Engineer: The target is a DUF4102 domain-containing protein from Acinetobacter: MPKVIISLSDSKIKSVISTHKKSLDRNIKLSDGGSLYLLLDKKDGVYWRFDYVRPITKKRATIAIGVYPAYSLAKARSKRNEFREQLTQNLDPQF

The starting nanobody, numbered sequentially along its chain, is: QVQLVESGGGLVQAGGSLRLSCAASGRTDSVLSMGWFRQAPGKEREFVAAISYFSVFIYYADSVKGRFTISRDNAKNTVYLQMNSLKPEDTAVYYCAAGEFAYLSSLGTDEFAYWGQGTQVTVSS

Predicted complex (target, then binder):
Amino acid sequence: MPKVIISLSDSKIKSVISTHKKSLDRNIKLSDGGSLYLLLDKKDGVYWRFDYVRPITKKRATIAIGVYPAYSLAKARSKRNEFREQLTQNLDPQF
Amino acid sequence: QVQLVESGGGLVQAGGSLRLSCAASGRTDSVLSMGWFRQAPGKEREFVAAISYFSVFIYYADSVKGRFTISRDNAKNTVYLQMNSLKPEDTAVYYCAAGEFAYLSSLGTDEFAYWGQGTQVTVSS
């Protein structure tokens, strides 16, 4: 079965941020695919993150990319593509 | 850390209805989406429906739109699948799934970290 892709948009991000601000009672993750996600934390922070498995150690790792909205959706996607390209070459983006 | 228990499967005649339930337990604060997949014999597991933590994001496979309705009860950490106008083609093992994202970028199995044991649904003609 083909995989259905439902990409984030700034309007969807803003809508979830508004809802989250009402309680701030848990961390919220919004996936944009390819290991890129937005983290809305309990202190009203909004951060781009990239989760991956390190190619040599095989341990999970997370890259902090930048702060939304100053660090844009488009910039975050470009950075994800860069990291994924490095991973296909067995290179660790954090090393 | 998160256990999912399905119920409500069974045998029903074509045109009938069933309601599936899936209760989550354990560290449910990490459960930000819940959904249903199904697998018929000899086929790959396919997406059926999902609902996000805020219930404002609800997704259905094209094959079930208008016949199935997903809902959740946050107080019980439970998701429901109301299946109406059932067809023999709906016969499958139905699996509850749960994930850590409140927004799903795709409707594939890789978005869901936790899985139930499955419940059989059989629709006779």

Analyst: All structures and binding effects here are computed, not measured.

Engineer: The first step is p.Asp29Glu/p.Tyr103Lys/p.Asp110Leu. What do the original residues touch?

Analyst: In CDR1, Asp29 makes a backbone hydrogen bond with target Arg26. In CDR3, Tyr103 lies against target Ile6, Ser7, Leu8, Lys12 and Leu30, and Asp110 forms a salt bridge with target Lys3. The step is predicted to be strongly deleterious. No reliable binding geometry emerges, plausibly because lysine suits that largely hydrophobic patch poorly and leucine cannot pair with a charge.

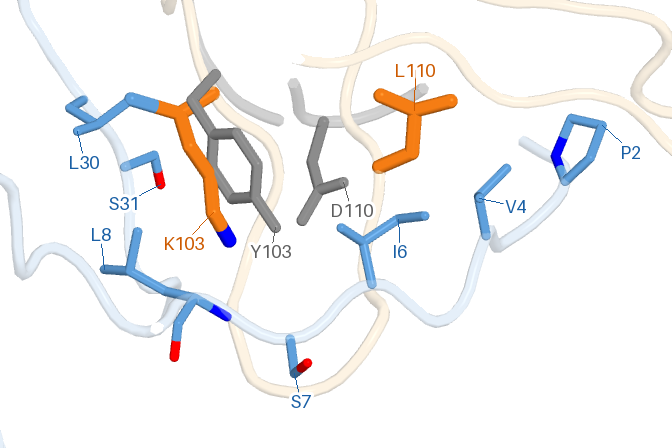
The p.Tyr103Lys/p.Asp110Leu substitutions near target Val4, Ile6, Leu8 and Leu30, with old side chains gray, new ones orange and target residues blue. These views use one predicted model apiece and draw its polar contacts as dashes; the text follows the consensus of the predictions, so the two can differ.

Engineer: What about p.Leu32Asn/p.Phe54Asn/p.Val56Tyr?

Analyst: Leu32 touches target Ile28. In CDR2, Phe54 covers target Val16, Thr19 and Ile28, while Val56 has no lasting contact. The variant is expected to be a stronger binder and becomes the running best. Asn32 adds hydrogen bonds to target Arg26 and the Asn27 backbone. Asn54 lets go, but Tyr56 takes over Val16 and Thr19, so the design probably gains polar contacts while keeping that helix covered.

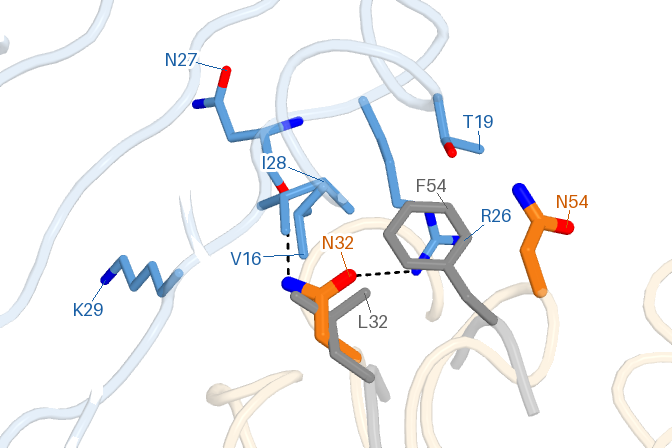
The p.Leu32Asn/p.Phe54Asn substitutions near target Val16, Thr19, Arg26, Asn27 and Ile28.

Engineer: On that design, how does p.Tyr59Val/p.Phe101Gln/p.Ala102Ile fare?

Analyst: Tyr59 contacts target Ile6, Phe101 rests on target Lys29, Ser31 and Tyr37, and Ala102 pairs backbones with Lys29. A much weaker binder is expected. The complex cannot be modelled with confidence, though losing two aromatic rings may be responsible.

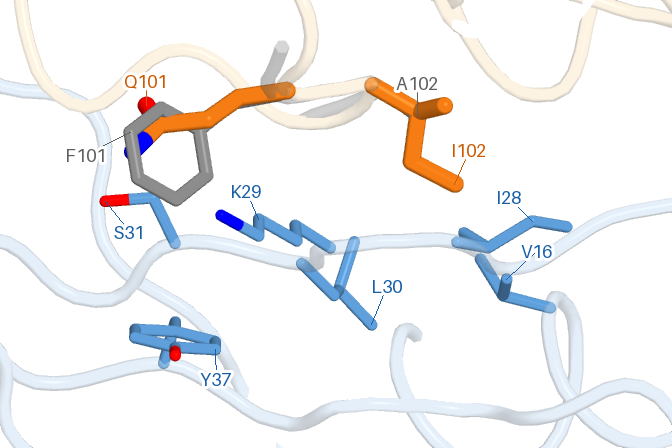
The p.Phe101Gln/p.Ala102Ile substitutions near target Ile28, Lys29, Ser31 and Tyr37.

Engineer: And p.Tyr53Trp/p.Phe101Tyr?

Analyst: Tyr53 leans on target Asp25 and Arg26, hydrogen-bonding to the aspartate, and Phe101 covers the strand around target Lys29. The pair is predicted to be deleterious. Both new rings keep the same neighbors, but Trp53 lacks the hydrogen bond, which may be the cost.

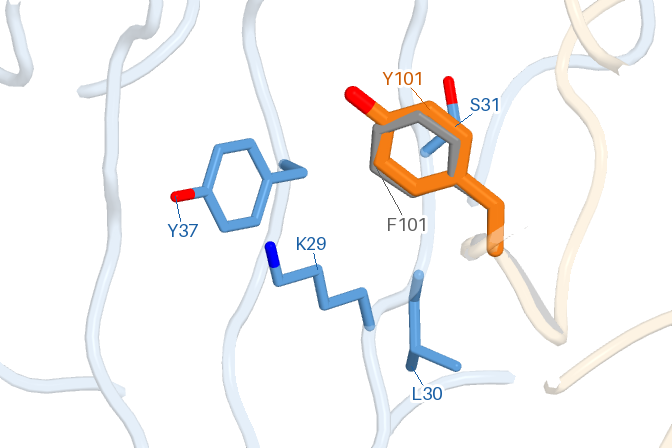
The p.Phe101Tyr substitution beside target Lys29, Leu30, Ser31 and Tyr37.

Engineer: What happens with p.Glu100Gln/p.Phe101His/p.Ser105Thr?

Analyst: Glu100 forms a salt bridge with target Lys29, beside Phe101. Ser105 hydrogen-bonds to target Ser31 and pairs backbones with target Ile6. Together the substitutions are predicted to be highly deleterious. The binder's placement becomes uncertain, perhaps because glutamine lacks the charge and threonine adds a branch in a tight spot.

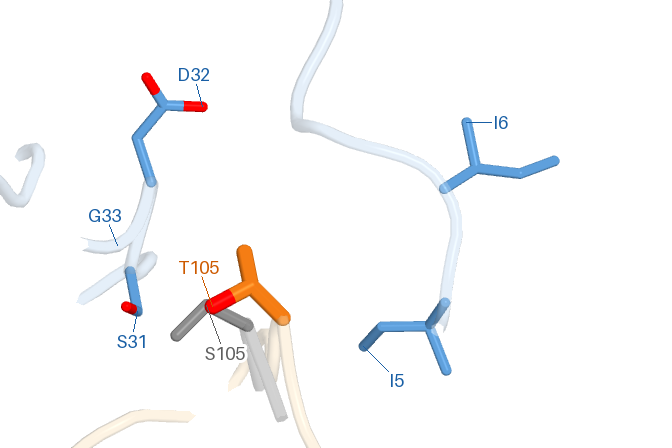
The p.Ser105Thr substitution near target Ile6, Ser31, Asp32 and Gly33.

Engineer: Next is p.Tyr53Asn/p.Tyr59Ser/p.Ala102Val.

Analyst: The tyrosines reach target Asp25, Arg26 and Ile6, while Ala102 bonds to the backbone of target Lys29. This is expected to be a far weaker binder. Val102 adds contacts with target Ile28 and Leu30, but Asn53 and Ser59 only graze the surface, probably being too short to replace the rings.

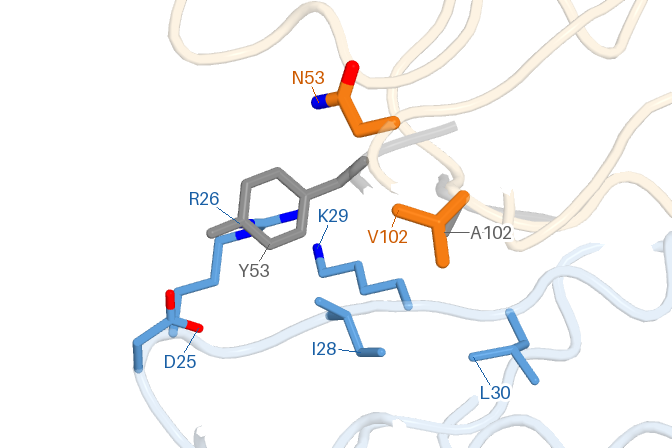
The p.Tyr53Asn/p.Ala102Val substitutions near target Asp25, Arg26, Ile28 and Leu30.

Engineer: How about p.Asp29Gln/p.Tyr103Leu/p.Ser105Leu?

Analyst: Asp29 now only brushes target Arg26. Tyr103 hydrogen-bonds to the target backbone at Ile6, Ser7 and Ser31, and Ser105 bonds to Ile6 and Ser31. The predicted effect is severely deleterious. Leu103 keeps some hydrophobic contact but none of those bonds, and Leu105 pairs with target Ile5 instead, suggesting that greasy packing cannot replace this network.

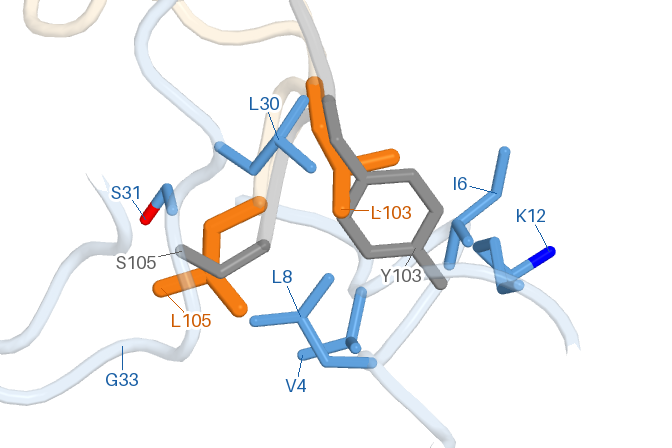
The p.Tyr103Leu/p.Ser105Leu substitutions near target Val4, Ile6, Leu8, Leu30 and Ser31.

Engineer: What does p.Val31Glu/p.Tyr103Gln do?

Analyst: Val31 has a backbone hydrogen bond with target Arg26, and Tyr103 fills the patch between target Ile6 and Leu30. A weaker binder is expected. Glu31 loses that bond. Gln103 keeps target Leu8, Leu30 and Ser31 but gives up Ile6, Ser7 and Lys12, likely for want of the ring's breadth.

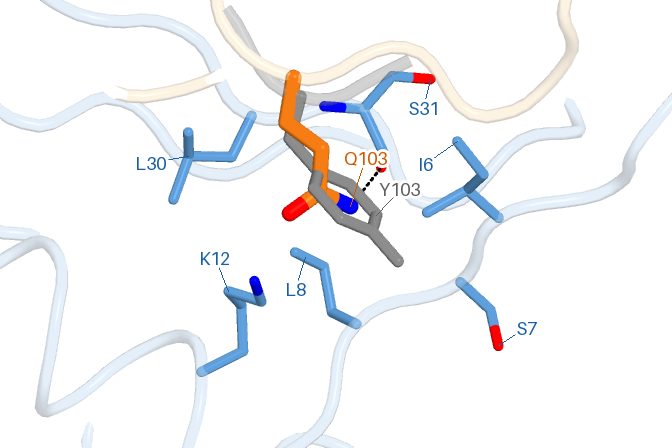
The p.Tyr103Gln substitution among target Ile6, Ser7, Leu8, Lys12 and Leu30.

Engineer: And p.Phe57Met/p.Tyr59Arg?

Analyst: These CDR2 rings touch target Val16 and Ile6, respectively. The step is predicted to be beneficial, giving a new running best. Met57 makes no stable contact, while Arg59 still lies against Ile6. Tyr56 gains a backbone hydrogen bond with target Lys12, and Phe101 reaches target Leu30, so the benefit may come from neighbors settling differently.

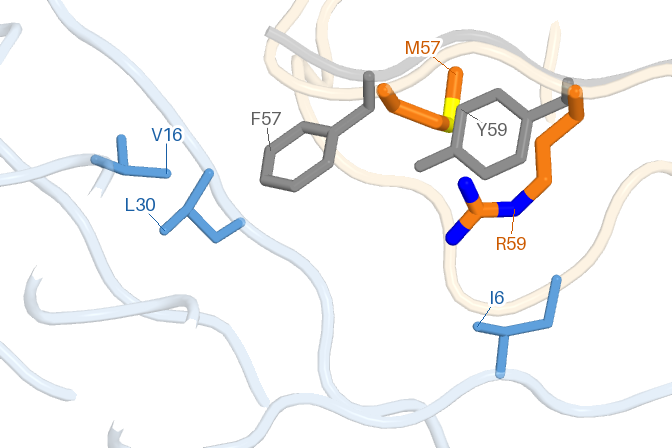
The p.Phe57Met/p.Tyr59Arg substitutions near target Ile6, Val16 and Leu30.

Engineer: From there, what of p.Tyr56Val/p.Arg59Tyr/p.Asp110Glu?

Analyst: Tyr56 spans target Val16, Thr19 and Ile28, Arg59 touches target Ile6, and Asp110 pairs with target Lys3. The combination is predicted to be deleterious. Tyr59 and Glu110 preserve their contacts, but Val56 no longer reaches Thr19 or Ile28, the likeliest explanation.

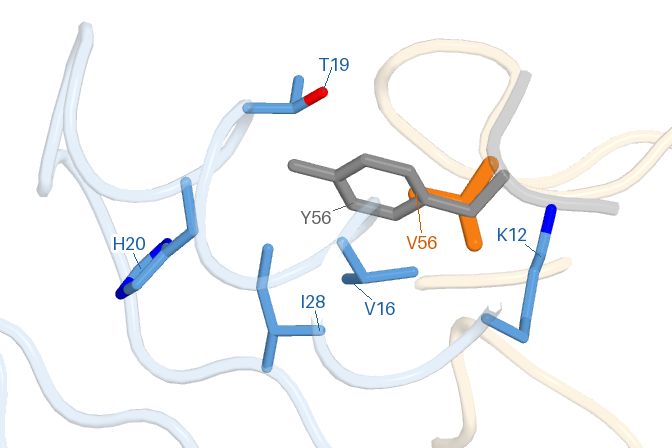
The p.Tyr56Val substitution near target Lys12, Val16, Thr19 and Ile28.

Engineer: How does p.Val31Tyr/p.Ser105Leu/p.Ser106Trp compare?

Analyst: Val31 bonds to target Arg26, Ser105 links target Ile6 and Ser31, and Ser106 touches target Lys3. The result is expected to be a much weaker binder. Tyr31 keeps its bond and Trp106 adds target Val4, but Leu105 again switches to target Ile5 and loses Ser31. Its bulk probably pushes the backbone pairing out of register.

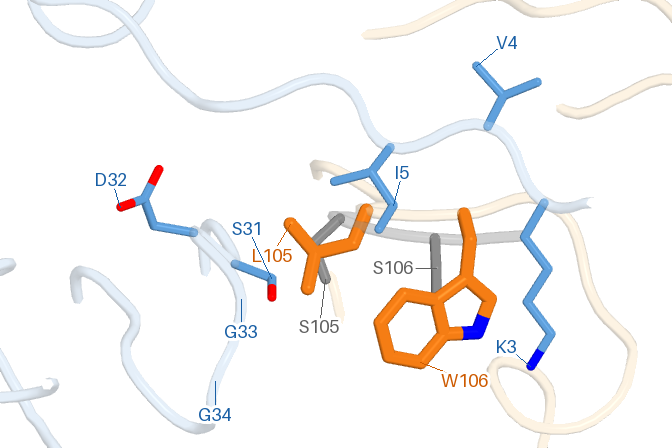
The p.Ser105Leu/p.Ser106Trp substitutions near target Lys3, Val4, Ile5 and Ser31.

Engineer: What about p.Ser33Ile/p.Met57Phe/p.Ser106Thr?

Analyst: Neither Ser33 nor Met57 consistently contacts the target, and Ser106 rests on target Lys3. A stronger binder is expected, and it becomes the running best. Ile33 makes no regular contact and Thr106 keeps Lys3. Phe57 and Leu107 now both meet target Ile6, and Tyr103 hydrogen-bonds to the target's Ser7 backbone. Better burial of Ile6 may explain the gain, though no substitution is isolated.

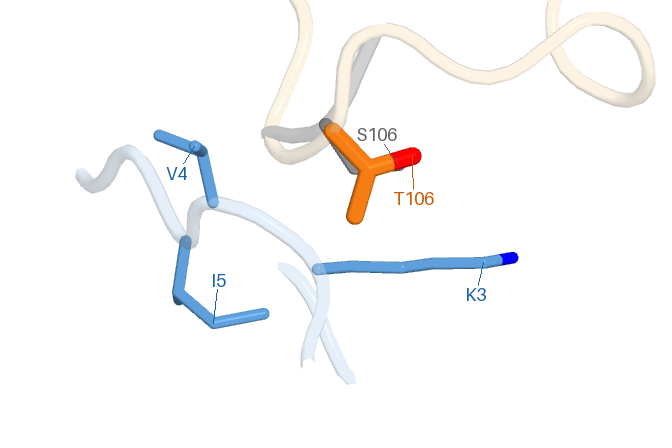
The p.Ser106Thr substitution beside target Lys3, Val4 and Ile5.

Engineer: On that background, what does p.Phe101Asn/p.Tyr103Phe/p.Leu107Val do?

Analyst: Phe101 covers target Lys29, Leu30, Ser31 and Tyr37, while Tyr103 and Leu107 share target Ile6. The step is predicted to be strongly deleterious. Asn101 retains only Ser31, Phe103 has no hydroxyl for the Ser7 backbone, and both Phe103 and Val107 leave Ile6. These losses probably add up.

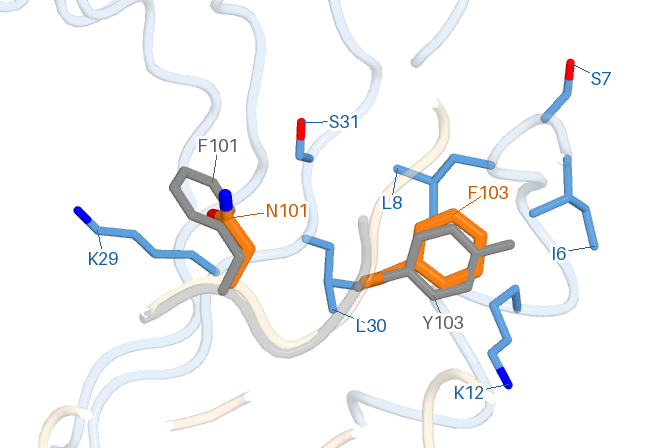
The p.Phe101Asn/p.Tyr103Phe substitutions near target Ile6, Ser7, Lys29, Leu30 and Ser31.

Engineer: And p.Asp29Asn/p.Val31Phe/p.Ser105Asn?

Analyst: Asp29 grazes target Arg26, Val31 bonds to it, and Ser105 bridges target Ile6 and Ser31. The variant is expected to be a weaker binder. All three new residues make hydrogen bonds, but the nanobody shifts, and Asn32 loses its bond to target Asn27. Accommodating the larger side chains may cause the movement.

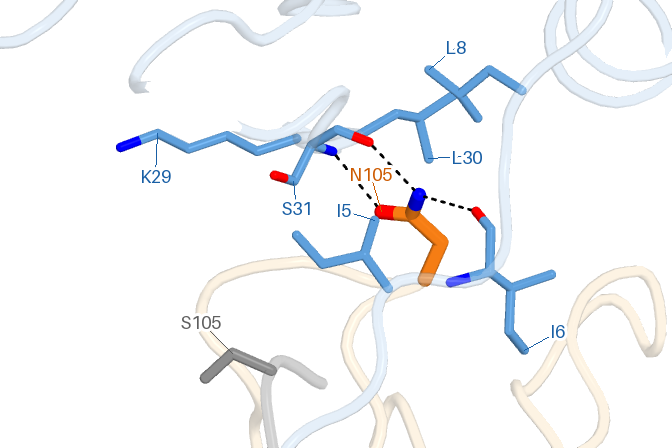
The p.Ser105Asn substitution near target Ile6, Leu30 and Ser31, with the old binder overlaid on the new pose.

Engineer: How does p.Asp29Glu/p.Tyr56His/p.Leu104Gln fare?

Analyst: Asp29 and Leu104 make only glancing contact, whereas Tyr56 covers target Val16, Thr19 and Ile28. The effect is predicted to be heavily deleterious. Glu29 and Gln104 stay marginal. His56 hydrogen-bonds to target Ser15 and Thr19 but loses Ile28, and Ser105 loses its bond to target Ser31. These differences do not clearly explain so large a drop.

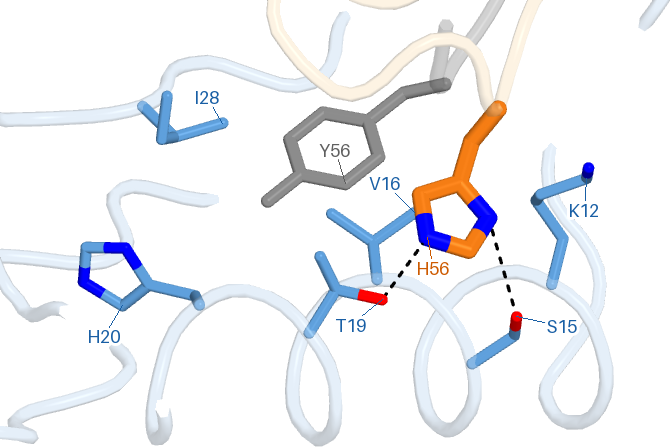
The p.Tyr56His substitution near target Ser15, Val16, Thr19 and Ile28.

Engineer: What happens with p.Tyr53Lys/p.Tyr56Glu/p.Phe101Ala?

Analyst: These rings lie on the target's Asp25 loop, Val16 helix and Lys29 strand, respectively. A far weaker binder is expected. Lys53 and Glu56 disengage, Ala101 keeps only Lys29, and the nanobody moves, breaking CDR1's hydrogen bonds. The flat rings probably help seat it.

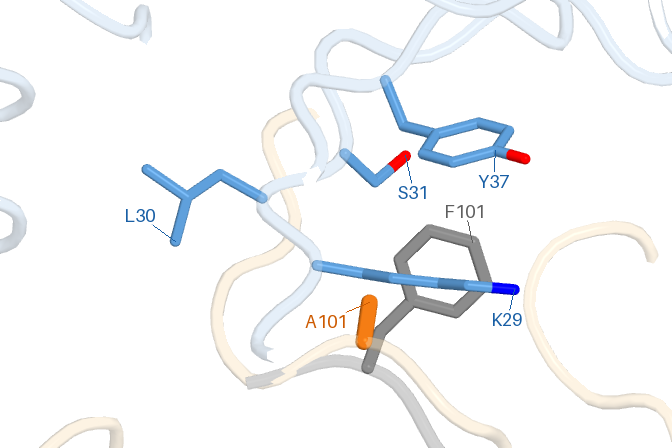
The p.Phe101Ala substitution near target Lys29, Leu30, Ser31 and Tyr37.

Engineer: Which design is best overall?

Analyst: The one carrying p.Leu32Asn/p.Ser33Ile/p.Phe54Asn/p.Val56Tyr/p.Tyr59Arg/p.Ser106Thr, with Phe57 restored. Its interface is confidently modelled, and it is expected to be a much stronger binder than the start: QVQLVESGGGLVQAGGSLRLSCAASGRTDSVNIMGWFRQAPGKEREFVAAISYNSYFIRYADSVKGRFTISRDNAKNTVYLQMNSLKPEDTAVYYCAAGEFAYLSTLGTDEFAYWGQGTQVTVSS

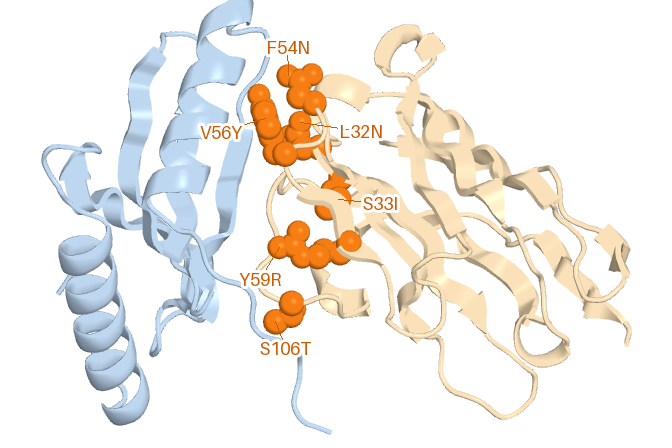
The whole final complex, with the target pale blue, the binder pale orange and side chains differing from the start as orange spheres.

Engineer: So what does this target want from a binder?

Analyst: The predictions favor a CDR3 that pairs backbones with target Ile6, Lys29 and Ser31. It carries hydrophobic Phe101 on the strand, Tyr103 with its ring against Leu8 and Leu30 and its hydroxyl free to bond, and a small, polar Ser105. Acidic side chains at binder positions 100 and 110 meet target Lys29 and Lys3.

Around that core, they favor Tyr56 across target Val16, Thr19 and Ile28, Tyr53 and Asn32 hydrogen-bonding to the target's Asp25 to Asn27 loop, and Phe57, Arg59 and Leu107 around target Ile6. They argue against enlarging Ser105 or replacing the rings at binder positions 53, 56, 101 and 103, although every substitution came with others, so individual roles remain inferences.